The target is the ATP-binding sugar transporter Gifsy-2 from Azospirillum.

Target sequence: MMLDDIDDDLNEACLDEFGERAHGREILFRRPGADDHSMDGIYDENFVSIRVEDGAEISDVSPSLLIRLADLPAGVELGQSHRFVVRGTVRRVWDVQPDGHGMARVLLKDS

Starting minibinder sequence: SNPKLKRIYRFLERTDKMLKKQPEDKELIRGRIYLMIGKYGKRYLSKEEIEEIKKKAEEILARN

Co-folded model of the target and the binder:
Amino acid sequence: MMLDDIDDDLNEACLDEFGERAHGREILFRRPGADDHSMDGIYDENFVSIRVEDGAEISDVSPSLLIRLADLPAGVELGQSHRFVVRGTVRRVWDVQPDGHGMARVLLKDS
Amino acid sequence: SNPKLKRIYRFLERTDKMLKKQPEDKELIRGRIYLMIGKYGKRYLSKEEIEEIKKKAEEILARN
Repeated sequence: MMLDDIDDDLNEACLDEFGERAHGREILFRRPGADDHSMDGIYDENFVSIRVEDGAEISDVSPSLLIRLADLPAGVELGQSHRFVVRGTVRRVWDVQPDGHGMARVLLKDS
Repeated sequence: SNPKLKRIYRFLERTDKMLKKQPEDKELIRGRIYLMIGKYGKRYLSKEEIEEIKKKAEEILARN
């Protein structure tokens, strides 16, 4: 589909220029009972997110990983049982925020 | 020759081509441009380089 083609091209360009692989690093997707799966992603150790709590905006800072969902193994739904190994550190999946265009921001916590 | 600046310029060139093919997707492409400038620029570029890249991005978006 035409919309899928532009999403694919744009997502590829983002990963090609800013992903961990562009800097010679791999990301490992880890899940119980399966071998680690190597993939790319855009890592931000200090990702700022904003939420509203009791009518006030609150800034949270956490590691995050921007990934292409199609790069995950077939049939995977990301959840809190999953881990990513990023720059040598195992980190827990805390939240998953799909963008509706084939990417998702994964909020991470220390394991 | 800042290699991080070169990557951003290459990314902008690729997005310029995408805008010419499918200008109806401008707002999606704008969002990705500013996301990448914000993350990469904040981390690796001087304030002057960031302003230069922002200016170039606005030229591309205004043309298309």

All structures and binding outcomes described here are computed predictions, not measurements.

Problem: Phe11, in the binder's first helix, rests against the target's Ala13, Cys14, Glu17 and Phe18. What does Phe11Trp do?

Solution: Predicted affinity decreases sharply, and the starting design stays. The mutant cannot be placed reliably on the target. Tryptophan's double ring is probably too bulky for the space that phenylalanine occupies.

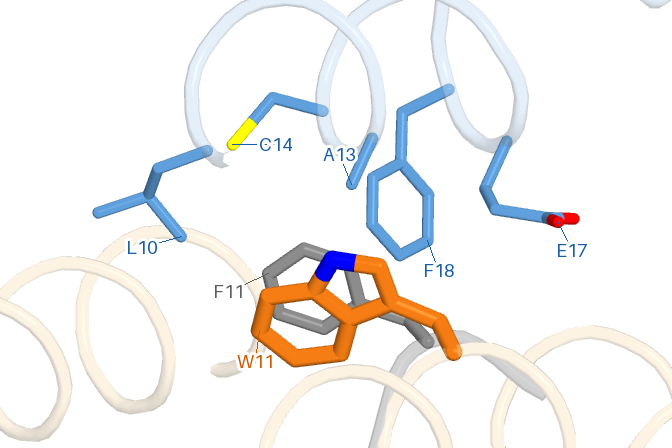
Phe11Trp is overlaid on the earlier pose, with the old side chain gray, the new one orange, and target Leu10, Ala13, Cys14, Glu17 and Phe18 blue. Each close-up shows one of several predicted models, with close polar atoms joined by dashes; some don't hold up in repeat predictions, and the text doesn't count them.

Problem: Binder Arg7, in the first helix, forms a salt bridge with target Glu17 and a hydrogen bond to the backbone of target Ala22. How does Arg7Lys fare?

Solution: The swap is predicted to be very harmful, leaving no dependable model of the complex. Lysine keeps the charge, so arginine's longer reach and forked hydrogen-bonding tip may be what matters.

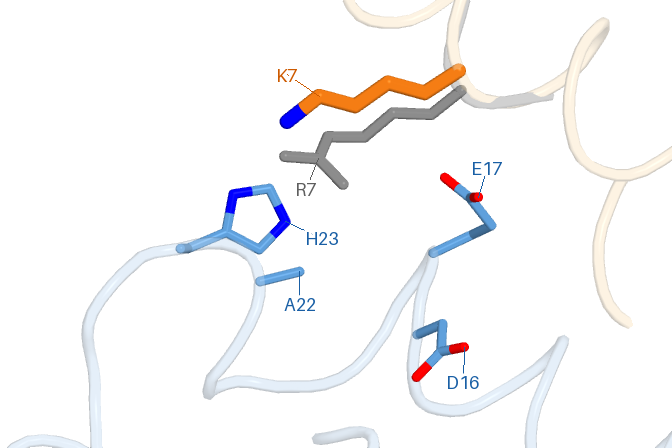
Arg7Lys is overlaid on the earlier pose near target Glu17 and Ala22.

Problem: Arg14, in the binder's first helix, touches target Ala13 and pairs with the charges of target Asp16 and Glu17. What follows from Arg14Ile?

Solution: Predicted binding is greatly reduced, and the binder's placement becomes uncertain. Isoleucine cannot form salt bridges, which likely makes it a poor partner for this acidic patch.

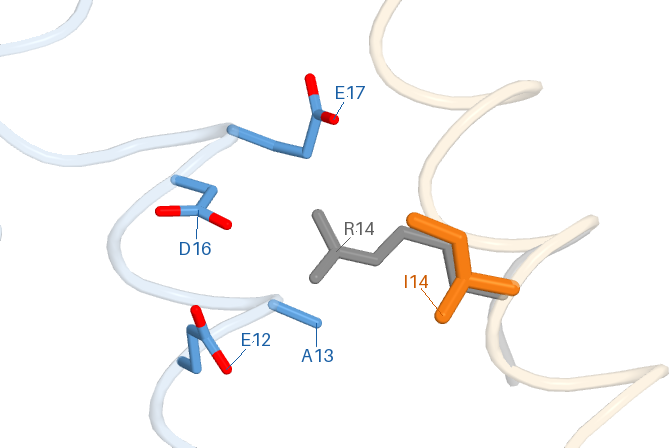
Arg14Ile is overlaid on the earlier pose beside target Ala13, Asp16 and Glu17.

Problem: Met36, in the binder's second helix, lies against target Cys14, Phe18 and Ile42. What happens with Met36Ile?

Solution: This swap is predicted to weaken binding considerably. Of those three partners, isoleucine keeps only Phe18, although binder Phe11 gains contact with target Leu10 and binder Leu35 with target Leu66. A shorter, branched side chain seems unable to span the patch as methionine does.

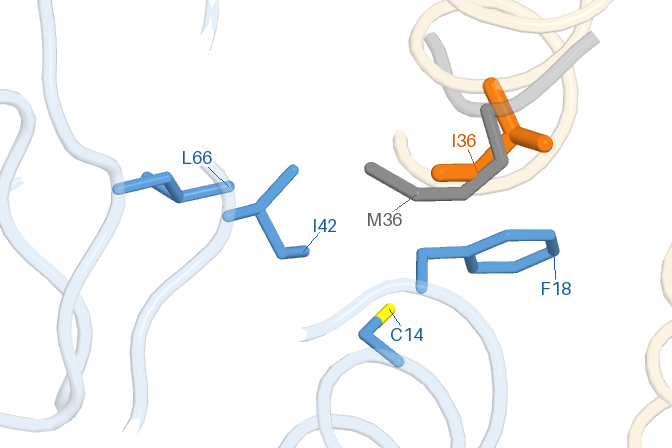
Met36Ile is shown with target Cys14, Phe18, Ile42 and Leu66.

Problem: The ring of binder Phe11 covers target Ala13, Cys14, Glu17 and Phe18. How does the aliphatic swap Phe11Ile compare?

Solution: It is predicted to diminish binding severely, and no trustworthy bound arrangement emerges. Together with the tryptophan mutant, this suggests that the site needs a particular size and shape as well as hydrophobicity.

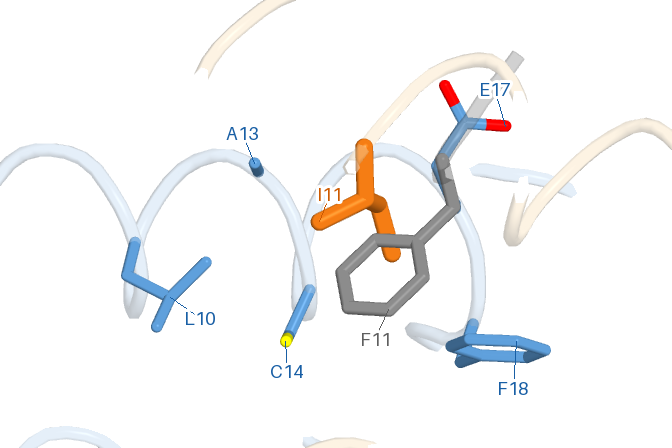
Phe11Ile appears among target Leu10, Ala13, Cys14, Glu17 and Phe18.

Problem: Ile8, in the binder's first helix, leans on target Phe18. What is the effect of Ile8Phe?

Solution: Predicted affinity increases, and this mutant becomes the best design so far. Binder Phe8 has the same partner, target Phe18, so the contacts alone do not explain the gain. One aromatic ring may simply fit against another better than isoleucine does.

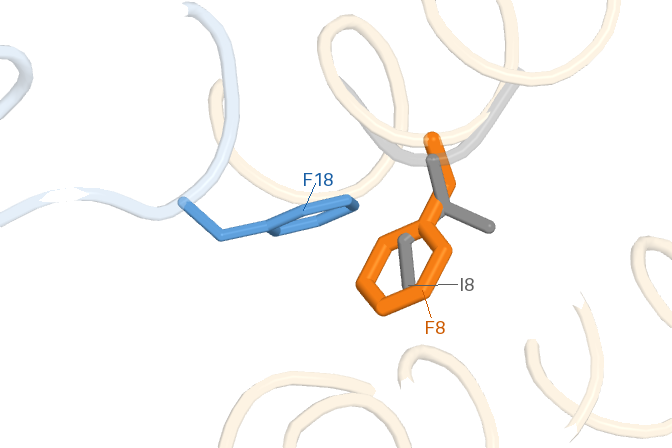
Ile8Phe is shown next to target Phe18.

Problem: In the design carrying Phe8, binder Arg14 touches target Ala13 and Asp16 and forms salt bridges with Asp16 and Glu17. What does Arg14Lys do?

Solution: Predicted binding is essentially unchanged, and arginine is retained. Lysine keeps both salt bridges and the contact with target Ala13. Set beside the isoleucine mutant, this points to a long, positive side chain as the requirement.

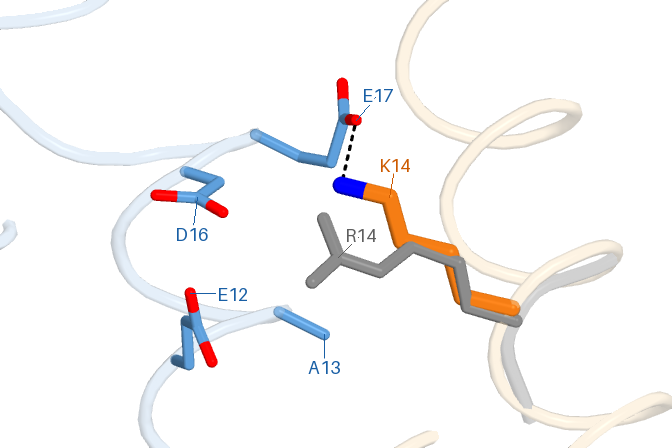
Arg14Lys is drawn with target Glu12, Ala13, Asp16 and Glu17.

Problem: Met18, in the binder's first helix, contacts target Ile6, Asp9 and Leu10. How does Met18Val fare?

Solution: The swap is predicted to weaken binding and is not kept. Valine reaches only target Asp9. Binder Lys21 gains a salt bridge to that residue, while binder Met36 loses touch with target Cys14. Valine is probably too short to cover the target's nonpolar Ile6 and Leu10.

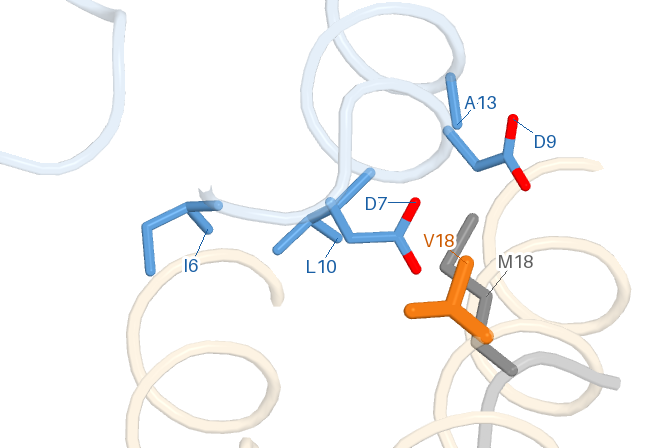
Met18Val is shown near target Ile6, Asp9 and Leu10.

Problem: Ile29, in the binder's second helix, sits against target Ile6 and Leu10. What comes of Ile29His?

Solution: Predicted affinity decreases steeply, and the mutant has no reliable position on the target. A polar ring is likely a poor match for these two aliphatic side chains.

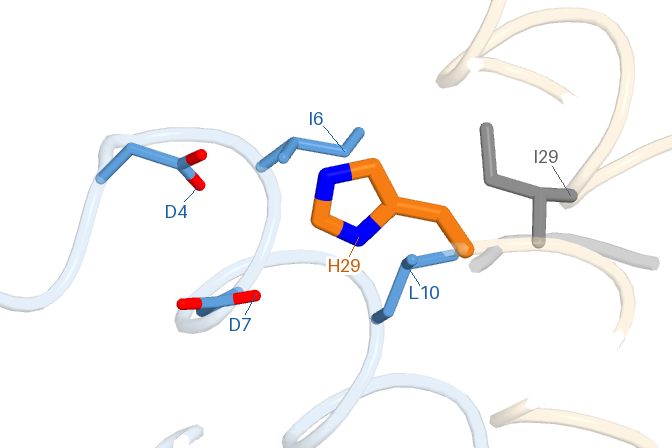
Ile29His appears with target Asp4, Ile6, Asp7 and Leu10.

Problem: In the best design so far, binder Met36 touches target Cys14 and Phe18. What does Met36Ser change?

Solution: It is predicted to be very harmful, and the complex can no longer be modelled with confidence. Small, polar serine presumably leaves this hydrophobic surface uncovered.

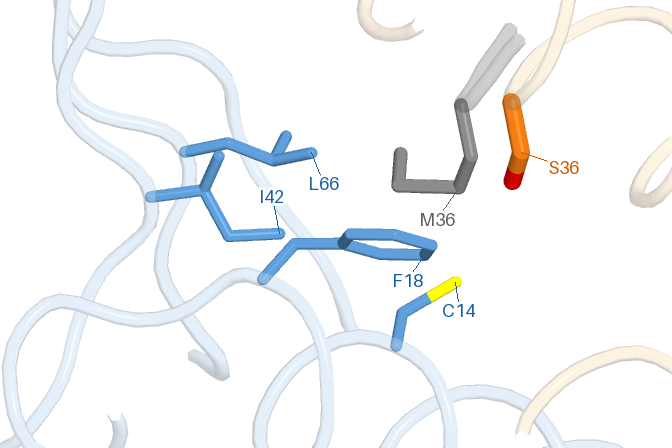
Met36Ser is drawn beside target Cys14, Phe18, Ile42 and Leu66.

Problem: Lys4, near the start of the binder's first helix, rests on target His23. What happens with Lys4His?

Solution: Predicted binding is improved, so His4 joins Phe8 in the best design so far. The new histidine only grazes target His23, and the contacts offer no clear reason for the gain.

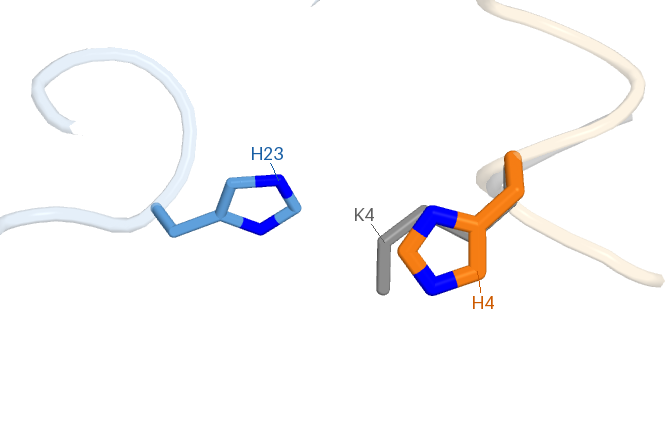
Lys4His is shown with target His23.

Problem: With His4 and Phe8 in place, binder Met36 meets target Cys14, Phe18 and Ile42. How does Met36Trp compare?

Solution: The swap is predicted to diminish binding greatly. Tryptophan keeps those partners and adds target Leu66, while binder Lys39 loses contact with target Phe47. The contacts do not readily explain so large a drop, though the rigid, bulky ring may strain the fit around it.

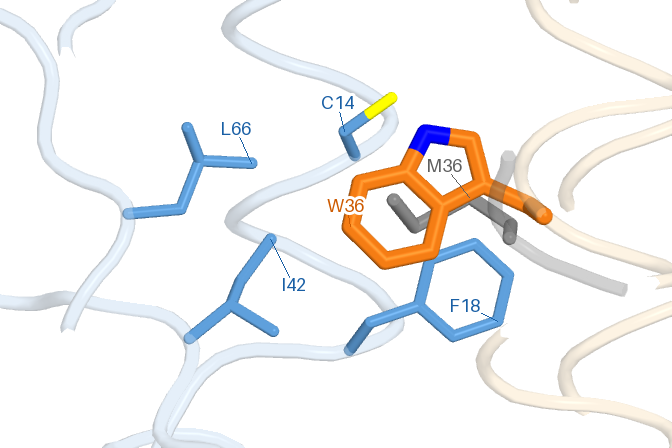
Met36Trp appears among target Cys14, Phe18, Ile42 and Leu66.

Problem: Binder Arg14 still touches target Ala13 and forms salt bridges with target Asp16 and Glu17. What does Arg14Lys do now that the binder carries His4?

Solution: It is again predicted to be harmless but offers no clear gain, so arginine stays. Lysine contacts target Ala13 and pairs with Glu17 alone. A positive charge near the acidic pair seems to matter more than bridging both residues.

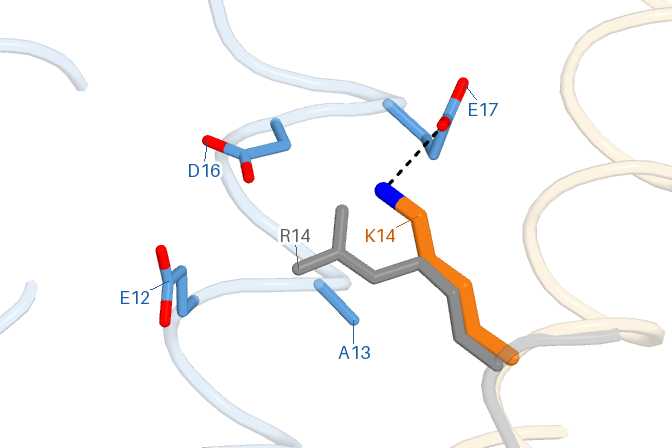
Arg14Lys is shown near target Glu12, Ala13, Asp16 and Glu17.

Problem: The same binder Arg14 lies over target Ala13, paired with Asp16 and Glu17. What is the effect of Arg14Asp?

Solution: Predicted binding is strongly reduced, with no convincing placement of the binder. Aspartate brings a negative charge to an acidic patch, probably turning attraction into repulsion.

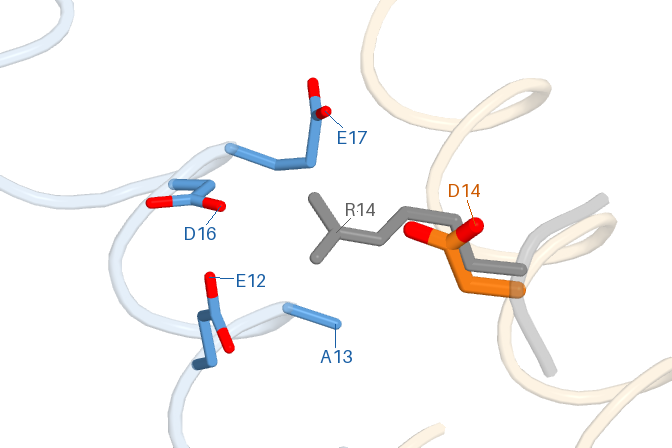
Arg14Asp is drawn with target Glu12, Ala13, Asp16 and Glu17.

Problem: Binder Phe11 remains in contact with target Ala13, Cys14, Glu17 and Phe18. How does Phe11Val fare?

Solution: Predicted affinity decreases markedly, and how the mutant would sit on the target is unclear. Valine likely fills too little of the site. As with isoleucine and tryptophan, it appears to be no substitute for a single flat ring.

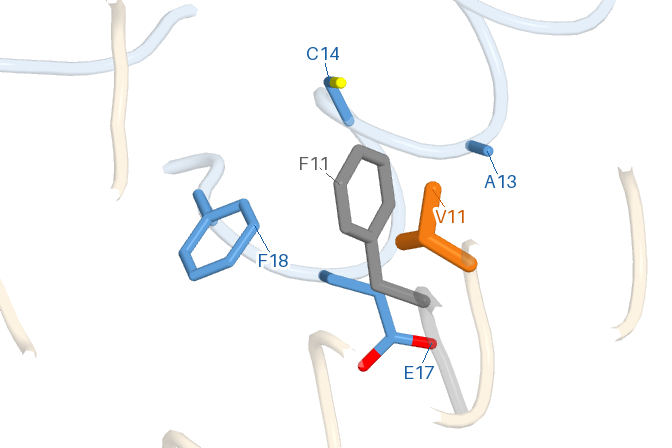
Phe11Val appears beside target Ala13, Cys14, Glu17 and Phe18.

Problem: Binder Met36 spans target Cys14, Phe18 and Ile42. What follows from Met36Arg?

Solution: This swap is predicted to weaken binding substantially. The binder shifts, and arginine forms a salt bridge with target Asp7, hydrogen-bonds to Asn11 and touches Leu10 and Cys14. Binder Gln22, Leu28 and Arg32 gain contacts with target Met1, Leu3 and Asp7, respectively, but binder Arg7 leaves target Ala22 and binder Leu28 leaves target Leu10. The charged group may favor polar partners at the expense of the hydrophobic patch that methionine covers.

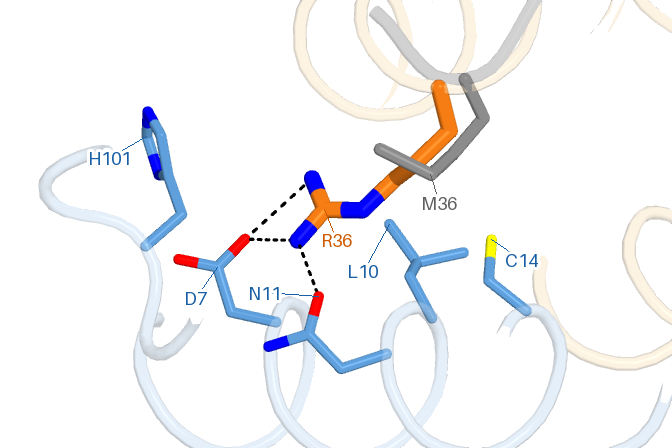
Met36Arg is shown with the old binder overlaid on the new pose, near target Asp7, Leu10, Asn11 and Cys14.

Problem: Lys39, in the binder's second helix, lies against target Phe47. What does Lys39Val do?

Solution: It is predicted to boost binding and is kept. Valine contacts target Ile42 instead, and binder Leu35 meets target Leu66. Binder Arg7 gains a hydrogen bond to the backbone of target Glu17 but no longer packs against Ala22, and binder Arg14 loses its salt bridge to target Glu17. A compact nonpolar side chain may help the second helix settle onto the hydrophobic surface. It also removes a positive charge that lies near target Arg105 in the starting design.

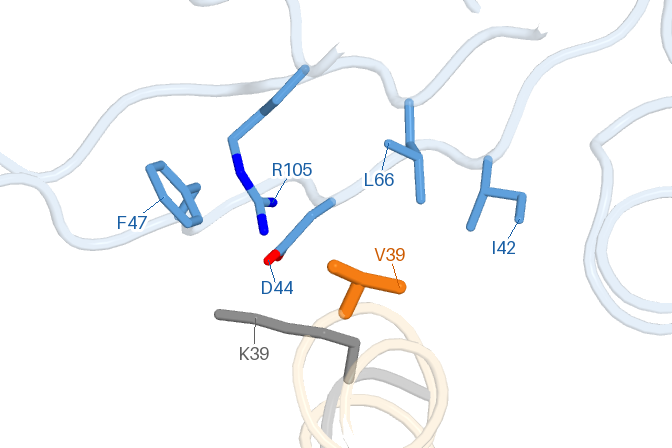
Lys39Val is drawn with target Ile42, Asp44, Phe47, Leu66 and Arg105.

The best design overall combines Lys4His, Ile8Phe and Lys39Val. Its predicted binding is greatly improved over the start, and its interface is modelled with confidence.

Final sequence: SNPHLKRFYRFLERTDKMLKKQPEDKELIRGRIYLMIGVYGKRYLSKEEIEEIKKKAEEILARN

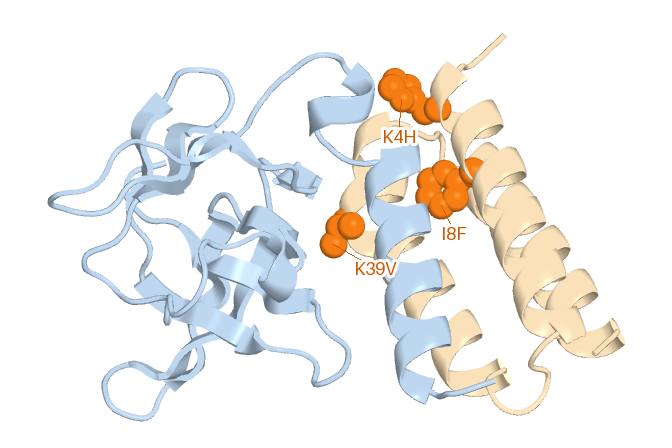
The whole final complex shows the target in pale blue and the binder in pale orange, with binder His4, Phe8 and Val39 as orange spheres.

The predictions favor a binder whose two helices cover the target's hydrophobic surface with closely fitted side chains. At the center, binder Phe11 lies on target Ala13, Cys14 and Phe18, and the long, flexible binder Met36 reaches target Cys14, Phe18 and Ile42. Every replacement tried at either position greatly reduces predicted binding. An aromatic ring at binder position 8 suits target Phe18, and a small nonpolar residue at 39 suits target Ile42. Around target Ile6 and Leu10, the models prefer a long hydrophobic side chain at binder position 18 and an aliphatic one at 29.

Along the polar edge, they favor arginine at binder position 7, where it hydrogen-bonds to the target backbone, and either arginine or lysine at 14, facing target Asp16 and Glu17. Histidine is preferred to lysine at binder position 4, for reasons that remain unclear. The predictions argue against bulkier rings or branched aliphatic residues at binder positions 11 and 36, a short residue at 18, polar residues at 29 and 36, lysine at 7, and removing or reversing the charge at 14.